Student: The target is an interleukin-17D-like protein from lampreys (Petromyzontidae): MRSQQLVLLLAVLHGSCDAAWDSPGKHRGGACAEPSDNKLRMQLRKLGPMIAPGIGGSRESSLLVDGTEDVQRRSCPSGATGGKGKDIKDRSVSPWSFTVNQDSLRYPRRIKEAYCLCDGCLLGHDGQEERSVMSEPFFTSILVLRRTKRCHHGRYVYKPDLETIALFCTCSAQQRS

The starting binder is an antibody Fv: VH: QVQLQESGPGLVKPSETLSLTCTVSGFSVDEDSWHWVRQAPGKGLEWLGVIKPSGSTEYNTPFTSRLTISVDTSKNQFSLKLSSVTAADTAVYYCAREYNKAFDHWGQGTLVTVSS VL: EIVLTQSPDFQSVTPKEKVTITCRASQSVGSYLHWYQQKPDQSPKLLIKHGAYRASGIPSRFSGSGSGTDFTLTINSLEAEDAATYYCQQSLEYPWTFGQGTKLEIK

How does it sit?

Tutor: Every structure and binding verdict here is a prediction from a modelled interface, with nothing measured. H: and L: mark the antibody's heavy and light chains, each numbered sequentially; unprefixed residues are the target's.

In CDR-H3, H:Tyr99 lies against Thr99 and Glu113, and H:Lys101 forms a salt bridge with Asp119. H:Pro53 meets Arg73. CDR-L1 engages Ser135 and Glu136, while CDR-L2 covers Pro137, Phe139 and Thr164 and reaches Asp103.

Student: The starting design is our first reference. H:Glu31 grazes Val71, Gln72 and Arg73, and H:Glu98 has no stable contact. Give me a call on H:Glu31 to Arg with H:Glu98 to Ser: keep, cut or indifferent?

Tutor: Indifferent; predicted binding is flat, so the reference stays. The pose shifts, and H:Arg31 hydrogen-bonds to the Asp70 backbone and rests on Val71, while H:Ser98 finds no steady partner. New contacts need not bring a net gain.

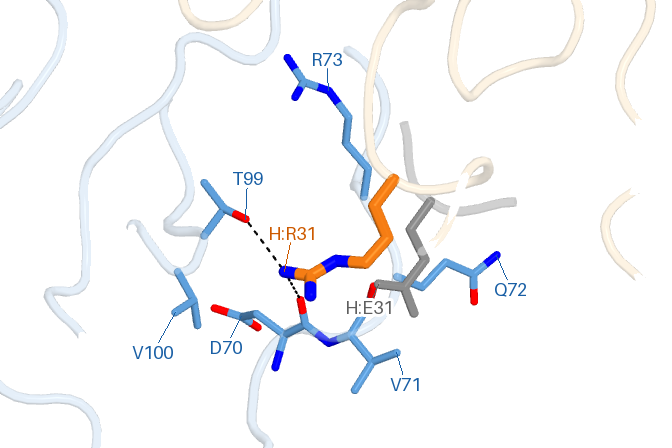
H:Glu31 to Arg near Asp70, Val71 and Arg73, with the old side chain gray, the new one orange and target residues blue. In every panel, a dashed line is a polar contact in that particular model; some don't hold up in repeat predictions, and the text doesn't count them.

Student: H:Asn100 in CDR-H3 lightly touches Glu113, Ala114, Tyr115 and Ala166. Would H:Asn100 to Val bind less well than the reference?

Tutor: Yes, far less well in the prediction, with no reliable pose. Valine branches close to the backbone and lacks asparagine's hydrogen-bonding amide, so it may fit poorly against this target strand.

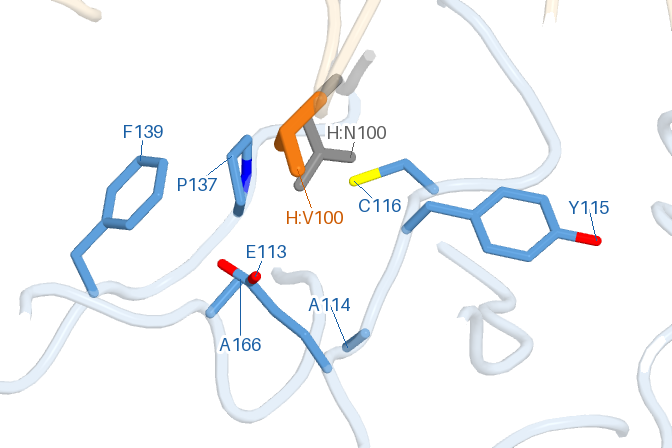
H:Asn100 to Val beside Glu113, Ala114, Tyr115 and Cys116.

Student: Next come H:Glu31 to Leu and H:Asn100 to Phe, at those same glancing contacts, plus L:Tyr53 to Ser, removing a ring from Phe139 and Thr164. Should we expect improvement?

Tutor: No, expect a large decline. The candidate cannot be placed with confidence. Losing the amide and the tyrosine ring could both hurt, but the three mutations' effects cannot be separated.

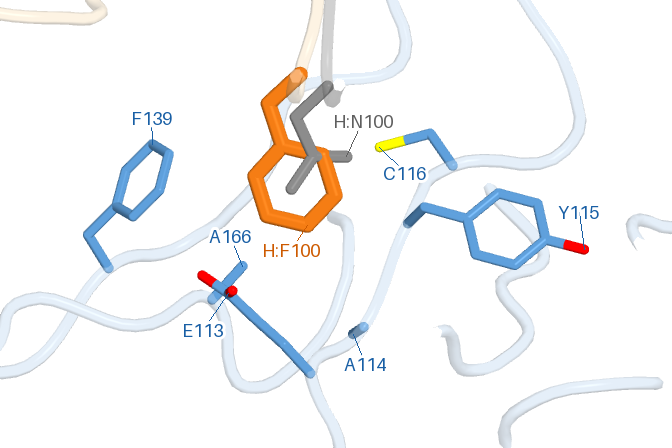
H:Asn100 to Phe near Ala114, Tyr115 and Phe139.

Student: Take H:Asn100 to Ile by Tyr115, L:Tyr53 to Asn by Phe139, and L:Gly30 to Leu, where glycine brushes Met134. Would that outcompete the reference?

Tutor: No, it is predicted to lose heavily, and its pose is uncertain. Isoleucine branches like valine, making H:Ile100 a suspect, though either light-chain mutation may contribute.

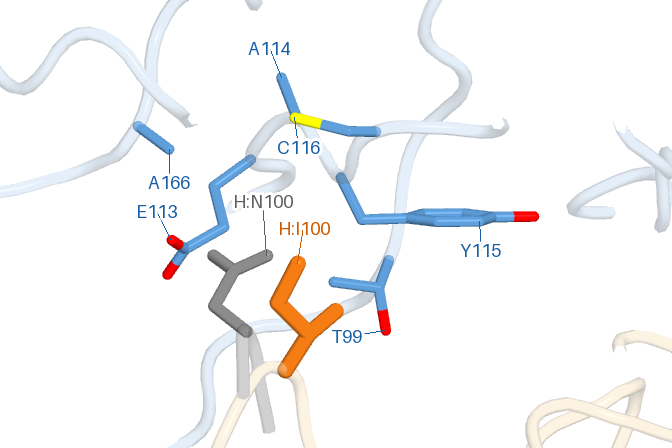
H:Asn100 to Ile near Glu113, Tyr115 and Ala166.

Student: H:Tyr99 rests on Thr99 and Glu113 and hydrogen-bonds to the latter. Tell me whether H:Tyr99 to Asp leaves binding better or worse.

Tutor: Worse, by prediction, with no dependable contacts to inspect. A likely cause is repulsion between the new carboxylate and Glu113.

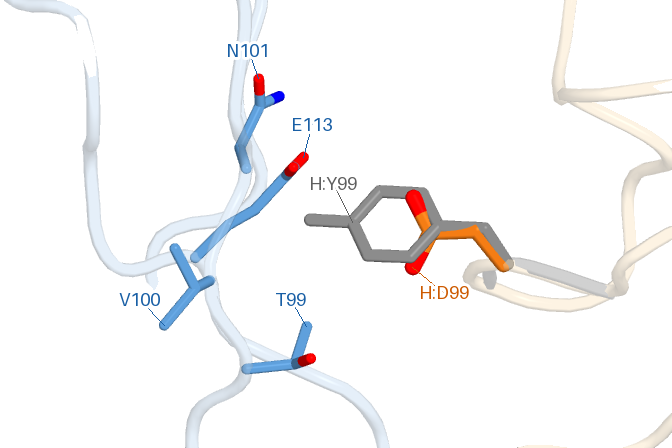
H:Tyr99 to Asp, laid onto the reference pose beside Thr99 and Glu113.

Student: In CDR-L1, L:Tyr32 hydrogen-bonds to the Ser135 backbone and leans on Glu136. In the model, does L:Tyr32 to Asn tighten or loosen the complex?

Tutor: It loosens the modelled complex, leaving no clear pose. Asparagine can form hydrogen bonds, but probably lacks the reach and broad face that tyrosine offers this strand.

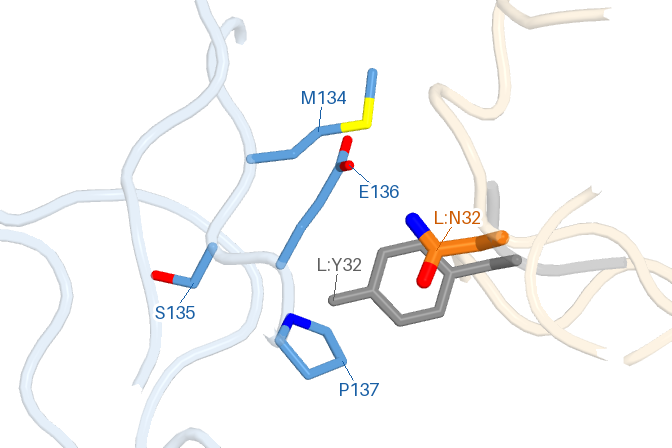
L:Tyr32 to Asn beside Met134, Ser135 and Glu136.

Student: What is your call on H:Asn100 to Phe with L:Leu92 to Gln? The asparagine skims the Tyr115 strand, and the CDR-L3 leucine just reaches Met134.

Tutor: Cut; predicted binding worsens sharply, and no trustworthy pose emerges. Every candidate replacing H:Asn100 has suffered, which points toward the bulky phenylalanine without clearing L:Gln92.

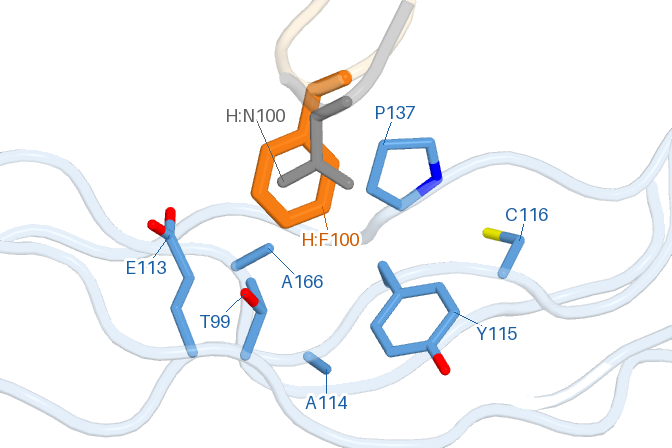
H:Asn100 to Phe among Ala114, Tyr115, Cys116 and Pro137.

Student: Would L:Tyr53 to Ile alone, changing the contact with Phe139 and Thr164, bind less well than the reference?

Tutor: Yes, predicted binding is weaker, and the placement is unreliable. Isoleucine is hydrophobic too, so this patch seems to want something more specific, perhaps a flat ring against Phe139.

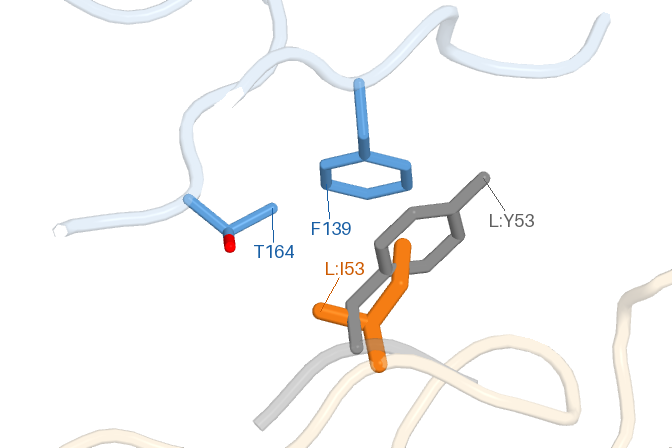
L:Tyr53 to Ile beside Phe139 and Thr164.

Student: H:Arg97 grazes Val100, L:Gly30 grazes Met134, and L:Ser56 hydrogen-bonds to Asp103, Arg146 and Glu163. If we introduce H:Arg97 to Lys, L:Gly30 to Ser and L:Ser56 to Arg, should we expect improvement?

Tutor: Yes, improvement is expected, and all three enter the reference. L:Arg56 lies against Asp103 and forms a salt bridge with it. L:Ser30 brushes Glu136 and Gln175, while H:Lys97 has no lasting contact. The pose shifts, bringing H:Tyr99 against Ala114 and Tyr115, with a hydrogen bond to the Ala114 backbone. The charge pairing and the reseated CDR-H3 are both plausible causes, but no single mutation can take the credit.

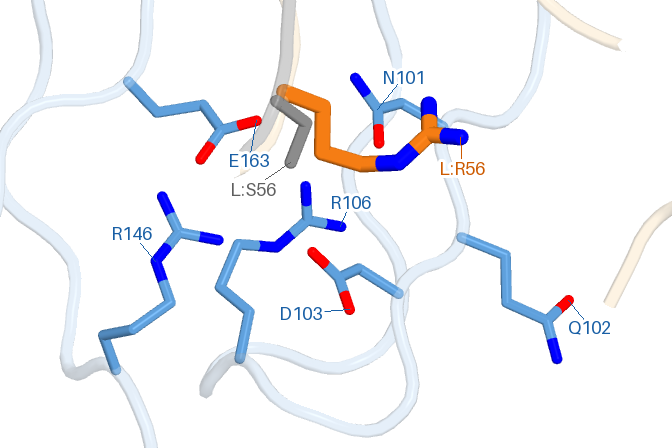
L:Ser56 to Arg near Asp103, Arg146 and Glu163.

Student: Now H:Glu31 skims Val71 and Gln72, and L:His50 sits on Pro137 and Phe139. Would H:Glu31 to Arg with L:His50 to Ala outcompete this new reference?

Tutor: No, it is predicted to lose by a wide margin, without a settled pose. H:Arg31 appears tolerated in the first candidate, so the likelier cause is alanine leaving a gap over Pro137 and Phe139.

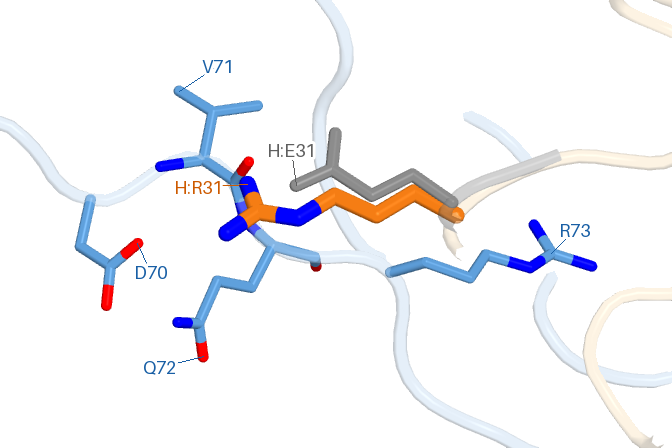
H:Glu31 to Arg, laid onto the reference pose near Val71 and Gln72.

Student: In this reference, H:Asn100 hydrogen-bonds to the backbones of Ala114 and Cys116 and nestles against Tyr115 and Pro137. Does H:Asn100 to Ile alone leave binding better or worse?

Tutor: Far worse in the prediction, again with no credible pose. An amide can both donate and accept hydrogen bonds along a strand's edge. Isoleucine's side chain does neither, so it probably leaves those backbone groups without partners.

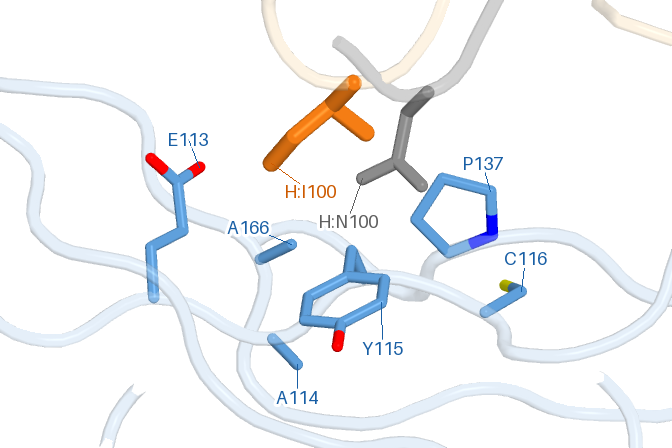
H:Asn100 to Ile beside Ala114, Tyr115, Cys116 and Pro137.

Student: H:Tyr99 touches Thr99, Glu113, Ala114 and Tyr115, hydrogen-bonding to Glu113 and the Ala114 backbone. H:Glu31 still skims Val71 and Gln72. Does H:Tyr99 to Phe with H:Glu31 to Arg tighten or loosen the complex?

Tutor: It tightens the modelled complex, and both mutations carry forward. H:Arg31 settles against Val71 and Gln72 and hydrogen-bonds to the Val71 backbone. H:Phe99 stays on Thr99, Glu113 and Tyr115 without tyrosine's hydrogen bonds. Elsewhere, L:Ser28 loses its packing against Arg176, as does L:Leu92 against Met134. Arginine's reach may help, or shedding a hydroxyl that is costly to bury; the pair does not tell us which.

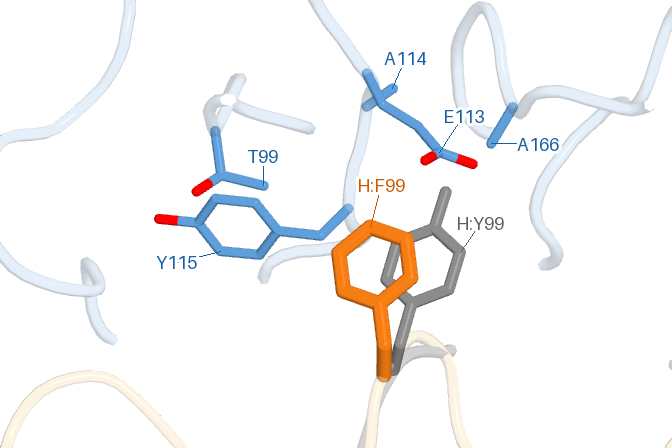
H:Tyr99 to Phe beside Thr99, Glu113 and Tyr115.

Student: Then give me a call on H:Phe99 to Ser, taking that ring away from Thr99, Glu113 and Tyr115.

Tutor: Indifferent; computed binding is about level, and the reference keeps phenylalanine. H:Ser99 only brushes Glu113, and H:Asn100 no longer rests on Tyr115. The contacts do not explain why this costs so little. It does suggest that aspartate's problem here is its charge more than the missing ring.

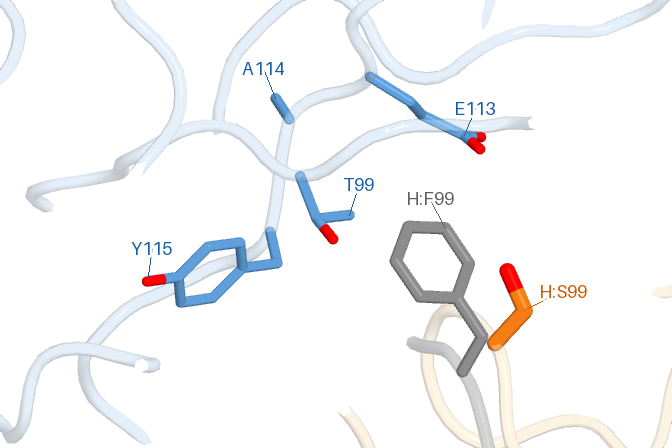
H:Phe99 to Ser near Thr99, Glu113 and Tyr115.

Student: L:Tyr32 now lies on Met134 and hydrogen-bonds to the Ser135 backbone. L:Arg56 pairs with Asp103 and touches Glu163. Would L:Tyr32 to Phe with L:Arg56 to Lys bind less well?

Tutor: Yes, far less well by prediction, and the pose becomes doubtful. Both mutations look conservative, but phenylalanine lacks the hydroxyl, and lysine lacks arginine's flat array of hydrogen-bond donors. Either loss, or both, could be responsible.

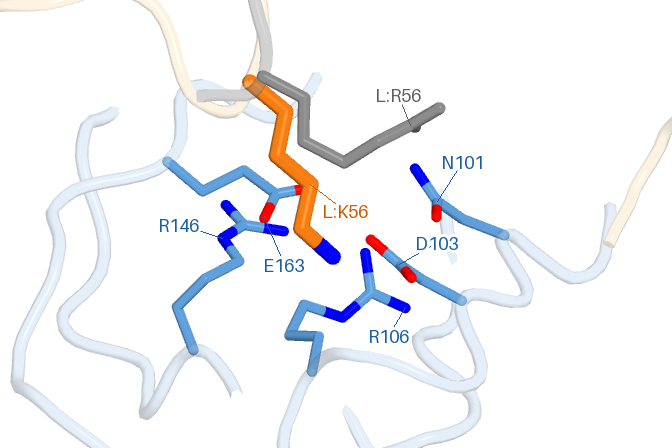
L:Arg56 to Lys, laid onto the reference pose near Asp103 and Glu163.

Student: H:Ser33 in CDR-H1 makes no consistent contact with the target. Should we expect H:Ser33 to Tyr to improve the binder?

Tutor: Yes, improvement is expected, and this becomes the reference. H:Tyr33 lies against Arg73. Nearby, H:Ser28 gains a backbone-to-backbone hydrogen bond with Val71 and H:Asp30 gains a hydrogen bond to Gln72, although L:Ser28 loses one to the Gln175 backbone. Here one mutation earns the credit. Aromatic rings suit arginine's flat, charged group, and this contact may steady CDR-H1 against the target loop.

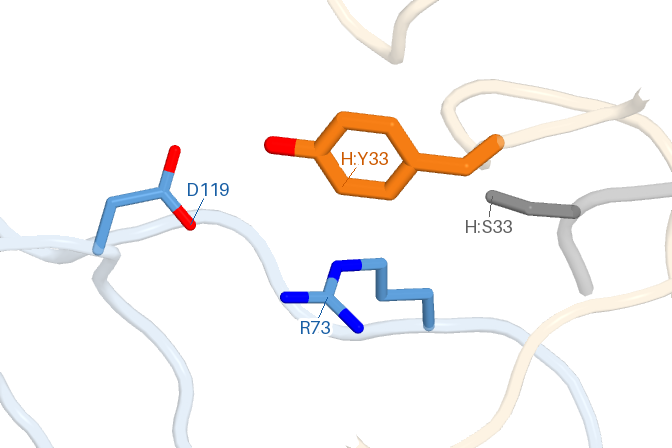
H:Ser33 to Tyr with Arg73 and Asp119.

Student: Besides that bond to Val71, H:Ser28 rests on Gln72. Would H:Ser28 to Thr outcompete the reference?

Tutor: Plausibly not; they look evenly matched in the model, so serine stays. Threonine keeps both contacts. The hydrogen bond uses the backbone, which probably explains why an extra methyl matters little.

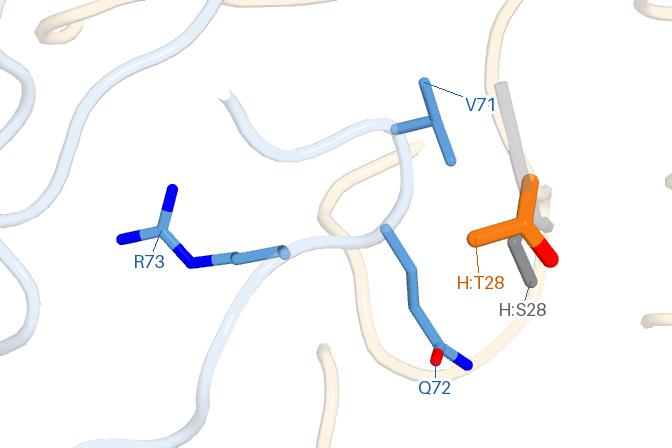
H:Ser28 to Thr beside Val71, Gln72 and Arg73.

Student: Which design ranks best overall?

Tutor: The one combining H:Glu31 to Arg, H:Ser33 to Tyr, H:Arg97 to Lys, H:Tyr99 to Phe, L:Gly30 to Ser and L:Ser56 to Arg. Its predicted binding is far better than the starting design's, and its interface is modelled with confidence.

Its sequence is: VH: QVQLQESGPGLVKPSETLSLTCTVSGFSVDRDYWHWVRQAPGKGLEWLGVIKPSGSTEYNTPFTSRLTISVDTSKNQFSLKLSSVTAADTAVYYCAKEFNKAFDHWGQGTLVTVSS VL: EIVLTQSPDFQSVTPKEKVTITCRASQSVSSYLHWYQQKPDQSPKLLIKHGAYRARGIPSRFSGSGSGTDFTLTINSLEAEDAATYYCQQSLEYPWTFGQGTKLEIK

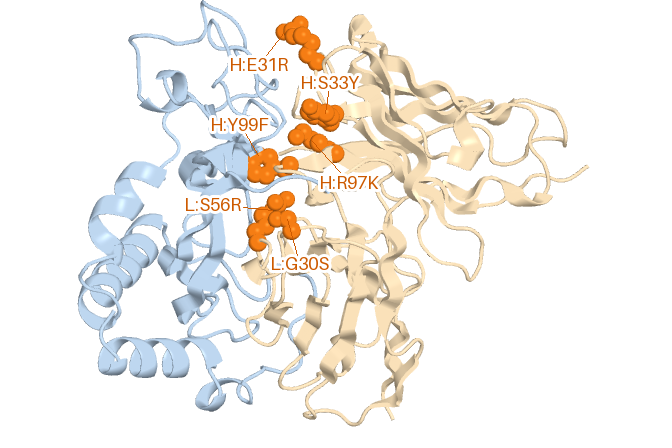
The whole final complex, with the target pale blue, the binder pale orange and side chains that differ from the start as orange spheres.

Student: So what does this target want from a binder?

Tutor: Most clearly, the predictions favor H:Asn100, a small amide that bonds to the backbones of Ala114 and Cys116. They also favor rings around it: L:Tyr53 and probably L:His50 over the Phe139 patch, and L:Tyr32 by Met134 and Glu136. Farther out, they favor H:Tyr33 against Arg73, with CDR-H1 lying along Val71 and Gln72. L:Arg56 near Asp103 and H:Arg31 belong to improved candidates, though neither is isolated.

The predictions allow serine or threonine at H:28, and phenylalanine or serine at H:99. They argue against hydrophobic replacements for H:Asn100, an acid at H:99 beside Glu113, trading the light-chain rings for smaller side chains, and giving up the L:Tyr32 hydroxyl and L:Arg56 together.